User: The target is a cysteine-rich CPXCG protein from Verrucomicrobiota, and the binder is an antibody Fv, numbered sequentially along each chain.
Target sequence: MFTTPVTCPSCFQEFEVPAPSFDEVPCDVDYDCEVCCRPLRIFFSEDDGEVIGTAYGLGESGPYG
Starting binder, heavy and light chains: VH: EVQLVESGGGLVQPGGSLRLSCAASGYTFRRHAIHWVRQAPGKGLEWIGGINPTTGTTIFSPKFKGRFTISADTSKNTAYLQMNSLRAEDTAVYYCARNYKRRGLAYWGQGTLVTVSS VL: DIQMTQSPSSLSASVGDRVTITCRASSSSSSSSVHWYQQKPGKAPKLLIYSNNNLQSGVPSRFSGSRSGTDFTLTISSLQPEDFATYYCQQAYEGITFGQGTKVEIK
Every structure and every binding outcome discussed here is computed, not measured. Trial 1 is a change in CDR-L3, light-chain Glu94Asp. In the baseline, Glu94 forms a salt bridge with target Arg38. Is the Glu94Asp variant predicted to bind the target more strongly?

Reply: Yes, it is predicted to bind more strongly, so it becomes the new baseline. Asp94 keeps the salt bridge to target Arg38. Elsewhere, heavy-chain Arg31 gains a hydrogen bond to the backbone of target Val51. Asp carries the same negative charge on a shorter side chain, which may suit this spot slightly better, but the contacts at position 94 look much the same before and after.

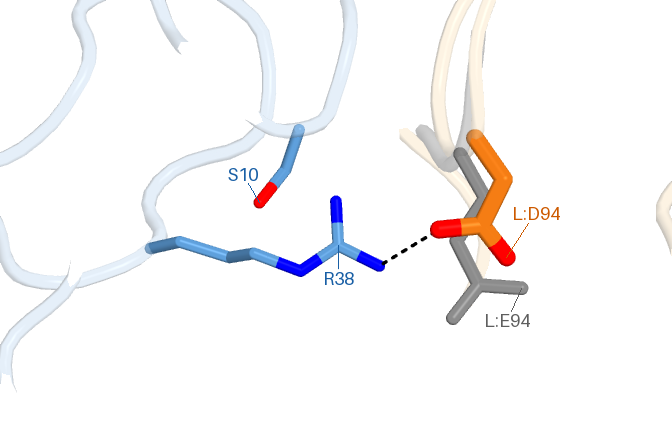
Light-chain Glu94Asp beside target Ser10 and Arg38, with the old side chain gray, the new one orange and the target residues blue. Here and below, any dashes link polar atoms that lie close in one sampled model; a bond that most other predictions lack is treated as absent in the text.

User: Trial 2 stays in CDR-L3 with light-chain Ile96Val. Ile96 has only slight contact with target Gln13. What is the predicted net effect on binding when the baseline is altered this way?

Reply: A net gain in predicted binding, and Val96 is carried forward. The new side chain lightly touches target Cys11 as well as Gln13, while heavy-chain Arg31 loses its hydrogen bond to the backbone of Val51. Val is a little smaller than Ile and just as nonpolar, so a slightly easier fit is possible. The contacts are too faint to establish that.

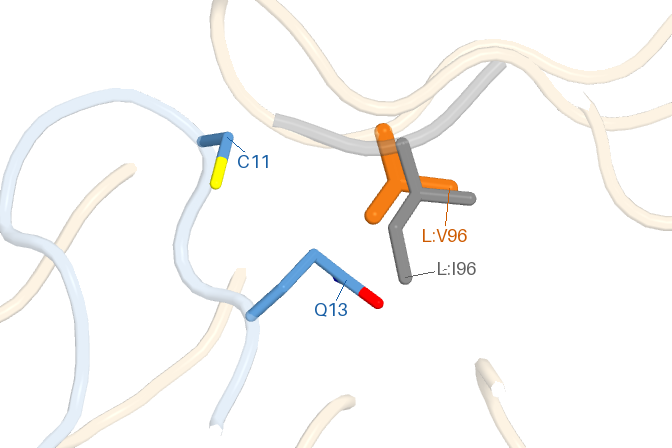
Light-chain Ile96Val in close-up, with target Cys11 and Gln13.

User: Trial 3 moves to CDR-H2 with heavy-chain Asn52Glu. Asn52 sits at the edge of the interface, in light contact with target Thr7 and Phe12. Is this binder improved by the change, as far as the predictions go?

Reply: It appears not; predicted binding is about the same, and the baseline keeps Asn52. Glu52 has the same light contact with Thr7 and Phe12. Heavy-chain Ala33 now rests against Thr7, and the backbone of heavy-chain Lys101 hydrogen-bonds to target Glu14, yet neither shifts the outcome. The likely reason is that the added negative charge finds no partner on the target here.

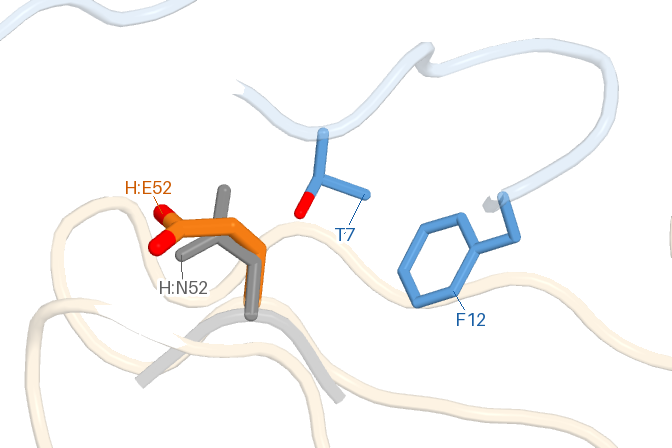
Heavy-chain Asn52Glu in close-up, with target Thr7 and Phe12.

User: Trial 4 returns to light-chain position 96 with Val96Tyr. Val96 lightly touches target Cys11 and Gln13. Which better describes the predicted variant: a stronger binder than the baseline, or a weaker one?

Reply: A weaker one, by prediction, so Val96 stays. Tyr96 does make more contacts of its own: it hydrogen-bonds to Gln13 and to the backbone of Phe12, and lies against both residues. Heavy-chain Arg102 also reaches target Phe15. But three hydrogen bonds disappear elsewhere: heavy-chain His35 to the backbone of Phe12, heavy-chain Asn99 to Gln13, and the backbone of light-chain Tyr93 to Arg38. A plausible reading is that the much larger side chain displaces its neighbours, costing more than it brings.

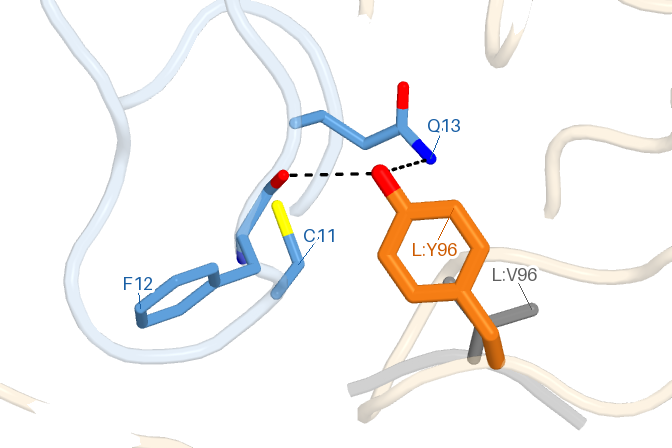
Light-chain Val96Tyr in close-up, with target Cys11, Phe12 and Gln13.

User: Trial 5 is light-chain Tyr93Glu, also in CDR-L3. Tyr93 lies against target Cys36 and Arg38, and its backbone hydrogen-bonds to Arg38. In what direction, if any, would this change be expected to move binding?

Reply: Downward, according to the prediction, and the baseline is unchanged. The backbone hydrogen bond to Arg38 survives, but the side chain's contact with Cys36 and Arg38 is gone. An acid near an arginine sounds favorable, yet no salt bridge appears in the model. The loss of the broad aromatic surface probably explains the drop.

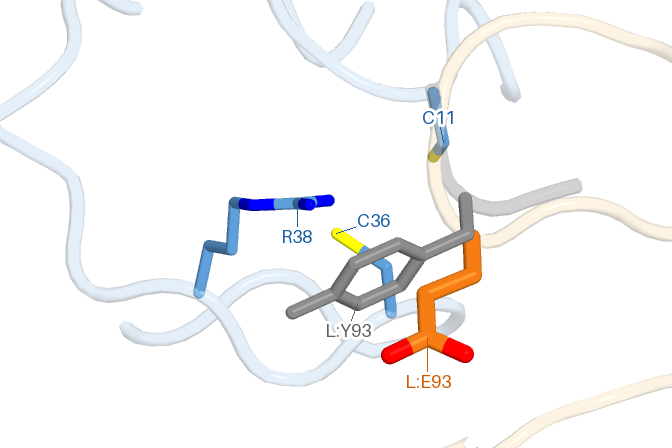
Light-chain Tyr93Glu in close-up, with target Cys11, Cys36 and Arg38.

User: Trial 6 combines two changes, heavy-chain His35Phe in CDR-H1 and light-chain Val96Tyr. His35 lies against target Phe12 and hydrogen-bonds to its backbone; Val96 lightly touches Cys11 and Gln13. Is the double variant predicted to bind more strongly?

Reply: No, it is predicted to bind far more weakly, and neither change is kept. Phe35 still rests against Phe12 but cannot make the hydrogen bond. Tyr96 now hydrogen-bonds to Gln13 and to the backbone of Cys11. The whole binder shifts on the target: heavy-chain Asn52 and Thr57 settle against Phe12 and Thr55 against Tyr56, while Asn99 loses its contacts with Gln13 and Glu14, and light-chain Ala92 leaves Gln13. Val96Tyr was already unfavorable alone, so losing the polar group at 35 may add to the damage, though His35Phe is not tested by itself.

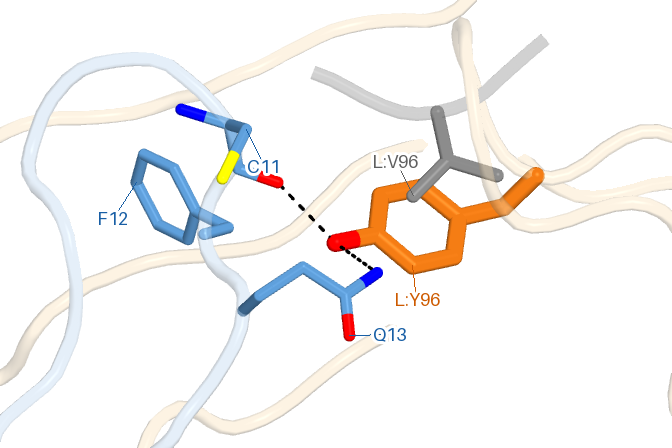
Light-chain Val96Tyr, from the variant that also carries heavy-chain His35Phe, with target Cys11, Phe12 and Gln13.

User: Trial 7 pairs heavy-chain Arg31Tyr, in CDR-H1, with light-chain Tyr93Arg. Arg31 forms a salt bridge with target Glu50, hydrogen-bonds to Thr4 and lies against Pro5. Tyr93 covers Cys36 and Arg38, with its backbone bonded to Arg38. What is the predicted net effect on binding?

Reply: A large net loss in predicted binding, so both original residues remain. Tyr31 rests against target Ile52 but has no salt bridge to Glu50. Arg93 hydrogen-bonds to the backbone of Cys36 and keeps its own backbone bond to Arg38, but it places one positive charge close to another. Lost attraction at 31 and repulsion at 93 are both reasonable suspects, and this pair cannot separate them.

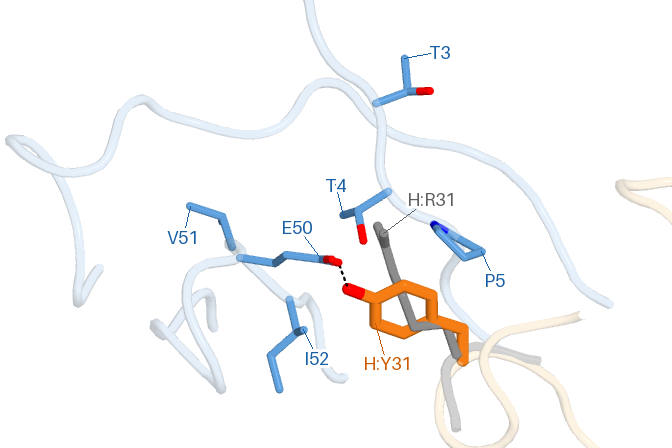
Heavy-chain Arg31Tyr, from the variant that also carries light-chain Tyr93Arg, with target Thr3, Thr4, Pro5, Glu50, Val51 and Ile52.

User: Trial 8 pairs heavy-chain Arg31Tyr with light-chain Val96Ile. Arg31 has the contacts just described, with Thr4, Pro5 and Glu50, and Val96 lightly touches Cys11 and Gln13. Is this binder improved by the two changes, on the predictions?

Reply: It appears not; predicted binding worsens greatly, and the baseline stands. Tyr31 lies against Pro5 and Ile52 and hydrogen-bonds to Glu50, while Ile96 keeps only a slight touch on Gln13. The probable weak point is position 31, where a neutral hydrogen bond replaces a charged pairing. Still, Tyr31 has only been tried alongside a second change.

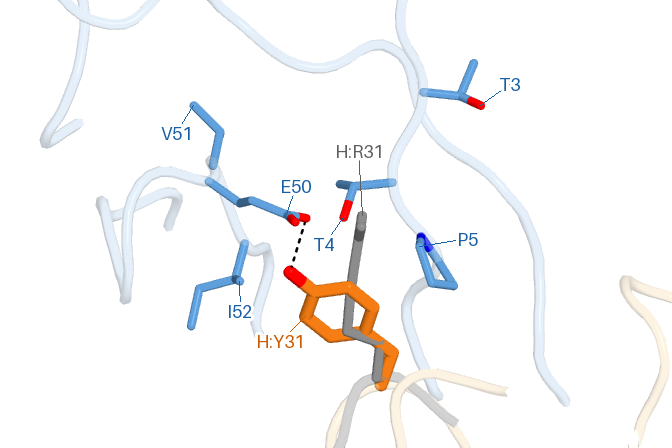
Heavy-chain Arg31Tyr, from the variant that also carries light-chain Val96Ile, with target Thr3, Thr4, Pro5, Glu50, Val51 and Ile52.

User: Trial 9 is a single change in CDR-H3, heavy-chain Asn99His. Asn99 hydrogen-bonds to target Gln13 and lies against Gln13 and Glu14. Which better describes the predicted variant: a stronger binder than the baseline, or a weaker one?

Reply: A far weaker one, by prediction, so Asn99 stays. The modelling gives no trustworthy placement of the variant on the target, so there are no new contacts to read. His is bulkier than Asn and may not fit the same space, but that is only a guess from size.

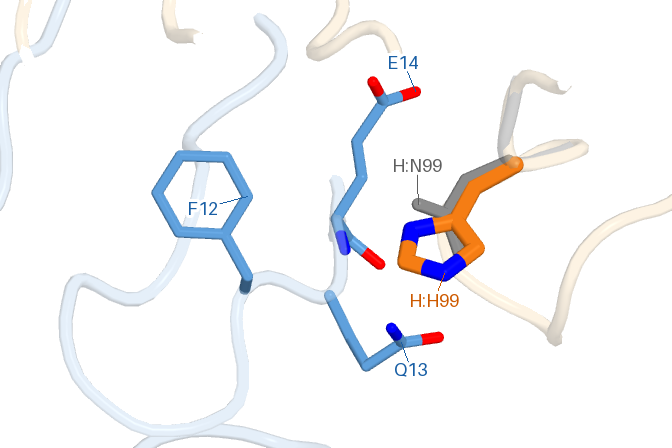
Heavy-chain Asn99His laid onto the earlier design's pose, with target Phe12, Gln13 and Glu14.

User: Trial 10 combines heavy-chain Gly104Asp in CDR-H3 with light-chain Ser31Gly in CDR-L1. Gly104 has slight contact with target Gln13, and Ser31 with Val35, Cys36 and Cys37. In what direction, if any, would the pair be expected to move binding?

Reply: Sharply downward, the prediction says, and neither change is adopted. Again the model cannot settle on how the variant would sit, so the contacts explain nothing. Asp104 adds size and charge where there was no side chain, and Gly31 removes a small polar one; either could matter, and the trial does not tell them apart.

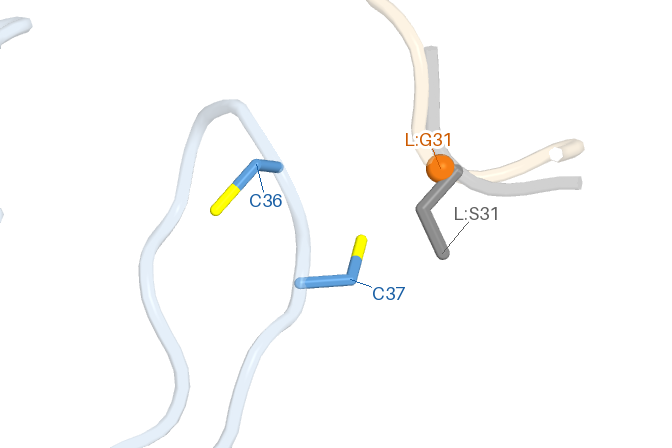
Light-chain Ser31Gly, from the variant that also carries heavy-chain Gly104Asp, laid onto the earlier design's pose with target Cys36 and Cys37.

User: Trial 11 pairs heavy-chain His35Leu with heavy-chain Asn52Asp. His35 lies against Phe12 and hydrogen-bonds to its backbone; Asn52 lightly touches Thr7 and Phe12. Is this variant predicted to bind the target more strongly?

Reply: No, it is predicted to bind far more weakly, and the baseline does not move. Leu35 keeps the contact with Phe12 but not the hydrogen bond, and Asp52 holds no lasting contact with the target. Heavy-chain Asn99 swaps its bond to Gln13 for one to the backbone of Phe12, the backbone of Lys101 bonds to Glu14, and light-chain His35 bonds to Gln13. Losing the polar group at heavy-chain 35 is a likely contributor, but Asp52 cannot be cleared.

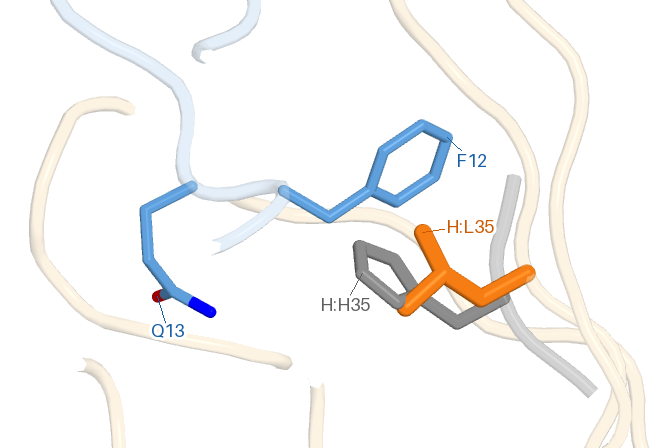
Heavy-chain His35Leu, from the variant that also carries heavy-chain Asn52Asp, with target Phe12 and Gln13.

User: Trial 12 replaces two glycines: heavy-chain Gly50Asp in CDR-H2 and light-chain Gly95Arg in CDR-L3. Gly50 has slight contact with Phe12, and Gly95 shares a backbone-to-backbone hydrogen bond with target Ser10. What is the predicted net effect?

Reply: A large net loss in predicted binding, so both glycines stay. No dependable arrangement on the target emerges for this variant either. Both changes put a charged side chain where there was none, and crowding is a fair inference, though which position matters more is unknown.

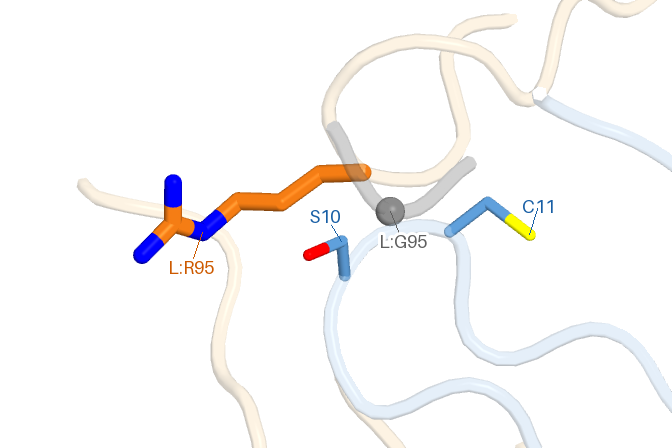
Light-chain Gly95Arg, from the variant that also carries heavy-chain Gly50Asp, laid onto the earlier design's pose with target Ser10 and Cys11.

User: Trial 13 makes two changes in CDR-H2, heavy-chain Thr55Asp and Thr57Arg. Thr55 lightly touches target Thr54, and Thr57 lightly touches Phe12. Is this binder improved, according to the predictions?

Reply: It appears so, and both changes enter the baseline. Asp55 lies more fully against Thr54. Arg57 hydrogen-bonds to the backbone of Ala55, rests on Tyr56 and forms a salt bridge with Glu60. The long, positively charged Arg57 seems the likelier source of the gain, but the pair is not split here.

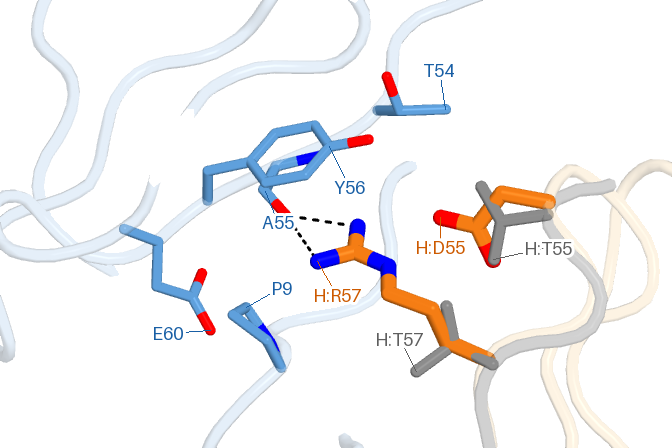
Heavy-chain Thr55Asp and Thr57Arg in close-up, with target Pro9, Thr54, Ala55, Tyr56 and Glu60.

User: Trial 14 pairs heavy-chain Arg31Lys with heavy-chain Thr54Phe in CDR-H2. Arg31 has a salt bridge with Glu50, hydrogen bonds to Thr4 and the backbone of Val51, and contact with Pro5 and Ile52. Thr54 lies against target Thr54. Which better describes the predicted variant: a stronger binder than the baseline, or a weaker one?

Reply: A stronger one, by prediction, and both changes are carried forward. Lys31 keeps the salt bridge to Glu50 and the contact with Pro5 and Ile52, but gives up the two hydrogen bonds. Phe54 spreads over target Asp47, Ile52 and Thr54. Nearby, heavy-chain Arg30 gains a salt bridge to Glu50 and a hydrogen bond to the backbone of Asp47, and Ala33 touches Thr7. The larger nonpolar surface of Phe54 may drive the gain, with charge preserved at 31, although the two changes are not tested apart.

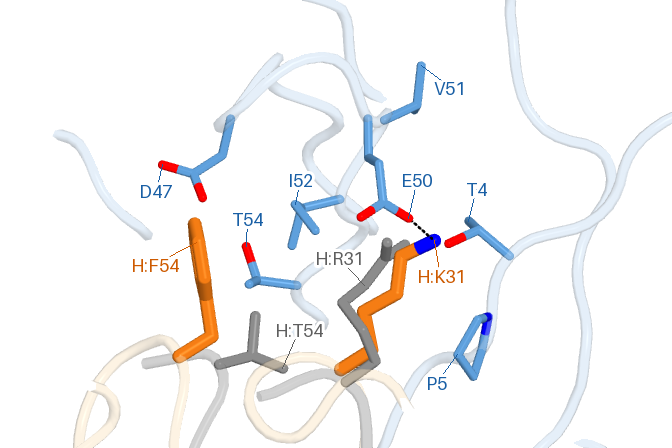
Heavy-chain Arg31Lys and Thr54Phe in close-up, with target Thr4, Pro5, Asp47, Glu50, Val51, Ile52 and Thr54.

User: Trial 15 combines heavy-chain Arg57Lys with light-chain Tyr93Ser. Arg57 has its salt bridge with Glu60, its bond to the backbone of Ala55 and its contact with Tyr56; Tyr93 covers Cys36 and Arg38 and bonds to Arg38 through its backbone. In what direction, if any, would this be expected to move binding?

Reply: Strongly downward, in the prediction, and the baseline keeps Arg57 and Tyr93. The variant has no reliable modelled position, so new contacts cannot be described. Ser93 is too small to replace the aromatic surface, a probable cost; whether Lys57 also hurts is left open.

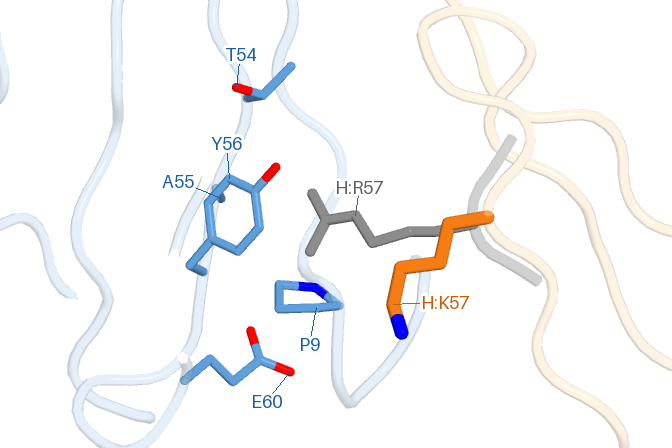
Heavy-chain Arg57Lys, from the variant that also carries light-chain Tyr93Ser, laid onto the earlier design's pose with target Pro9, Thr54, Ala55, Tyr56 and Glu60.

User: Trial 16 is heavy-chain Arg57Tyr alone, with Arg57 making the same contacts to Ala55, Tyr56 and Glu60. Is the variant predicted to bind more strongly?

Reply: No, it is predicted to bind far more weakly, and Arg57 stays. Here too, no convincing placement on the target results. Tyr cannot supply the positive charge that pairs with Glu60, which is a plausible reason for at least part of the loss.

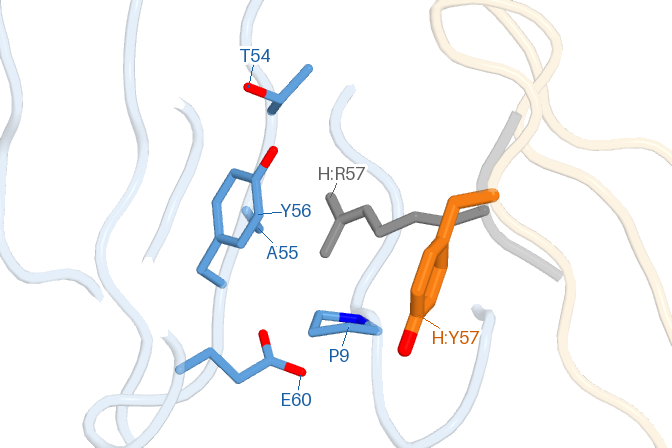
Heavy-chain Arg57Tyr laid onto the earlier design's pose, with target Pro9, Thr54, Ala55, Tyr56 and Glu60.

User: That was the last trial. Which design is best overall?

Reply: The baseline from trial 14, predicted to bind far more strongly than the start. It carries light-chain Glu94Asp and Ile96Val, and heavy-chain Arg31Lys, Thr54Phe, Thr55Asp and Thr57Arg.
Final binder, heavy and light chains: VH: EVQLVESGGGLVQPGGSLRLSCAASGYTFRKHAIHWVRQAPGKGLEWIGGINPFDGRTIFSPKFKGRFTISADTSKNTAYLQMNSLRAEDTAVYYCARNYKRRGLAYWGQGTLVTVSS VL: DIQMTQSPSSLSASVGDRVTITCRASSSSSSSSVHWYQQKPGKAPKLLIYSNNNLQSGVPSRFSGSRSGTDFTLTISSLQPEDFATYYCQQAYDGVTFGQGTKVEIK

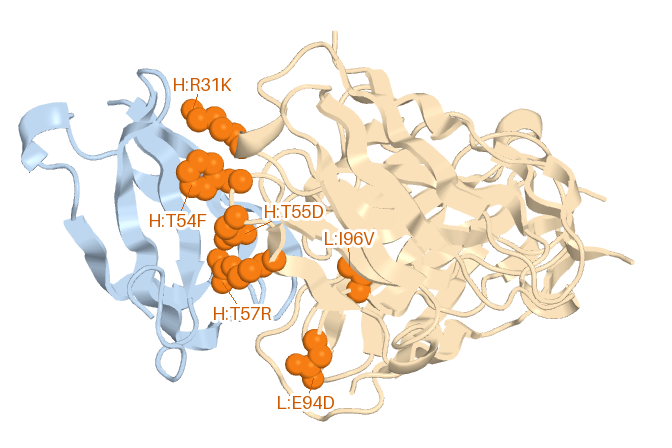
The whole final complex, with the target pale blue, the binder pale orange and the side chains that differ from the start shown as orange spheres.

User: What does this target want from a binder?

Reply: The predictions favor matching its charges first. Heavy-chain 30 and 31 should be positive, facing target Asp47 and Glu50; Lys serves at 31, while Tyr appears only in variants that fare badly. Heavy-chain 57 favors Arg, near Glu60: Tyr fails there alone, and Lys is unresolved. Light-chain 94 wants an acid for Arg38, with Asp preferred to Glu.

Around Phe12 and Gln13, polar groups count. Heavy-chain His35 and Asn99 hold hydrogen bonds there; His at 99 is strongly disfavored, and Phe or Leu at 35 looks risky, though each came with another change. Aromatic surface is favored at light-chain 93, over Cys36 and Arg38, where Glu is worse, and probably at heavy-chain 54, over Ile52 and Thr54.

Light-chain 96 favors a small nonpolar residue, Val over Ile, and not Tyr. Heavy-chain 52 tolerates Glu without benefit. It seems prudent to leave heavy-chain Gly50 and Gly104 and light-chain Gly95 alone, since the paired changes that filled them did poorly. Above all, the predictions warn against judging a residue by its own new contacts: Tyr96 gained several, and its neighbours lost more.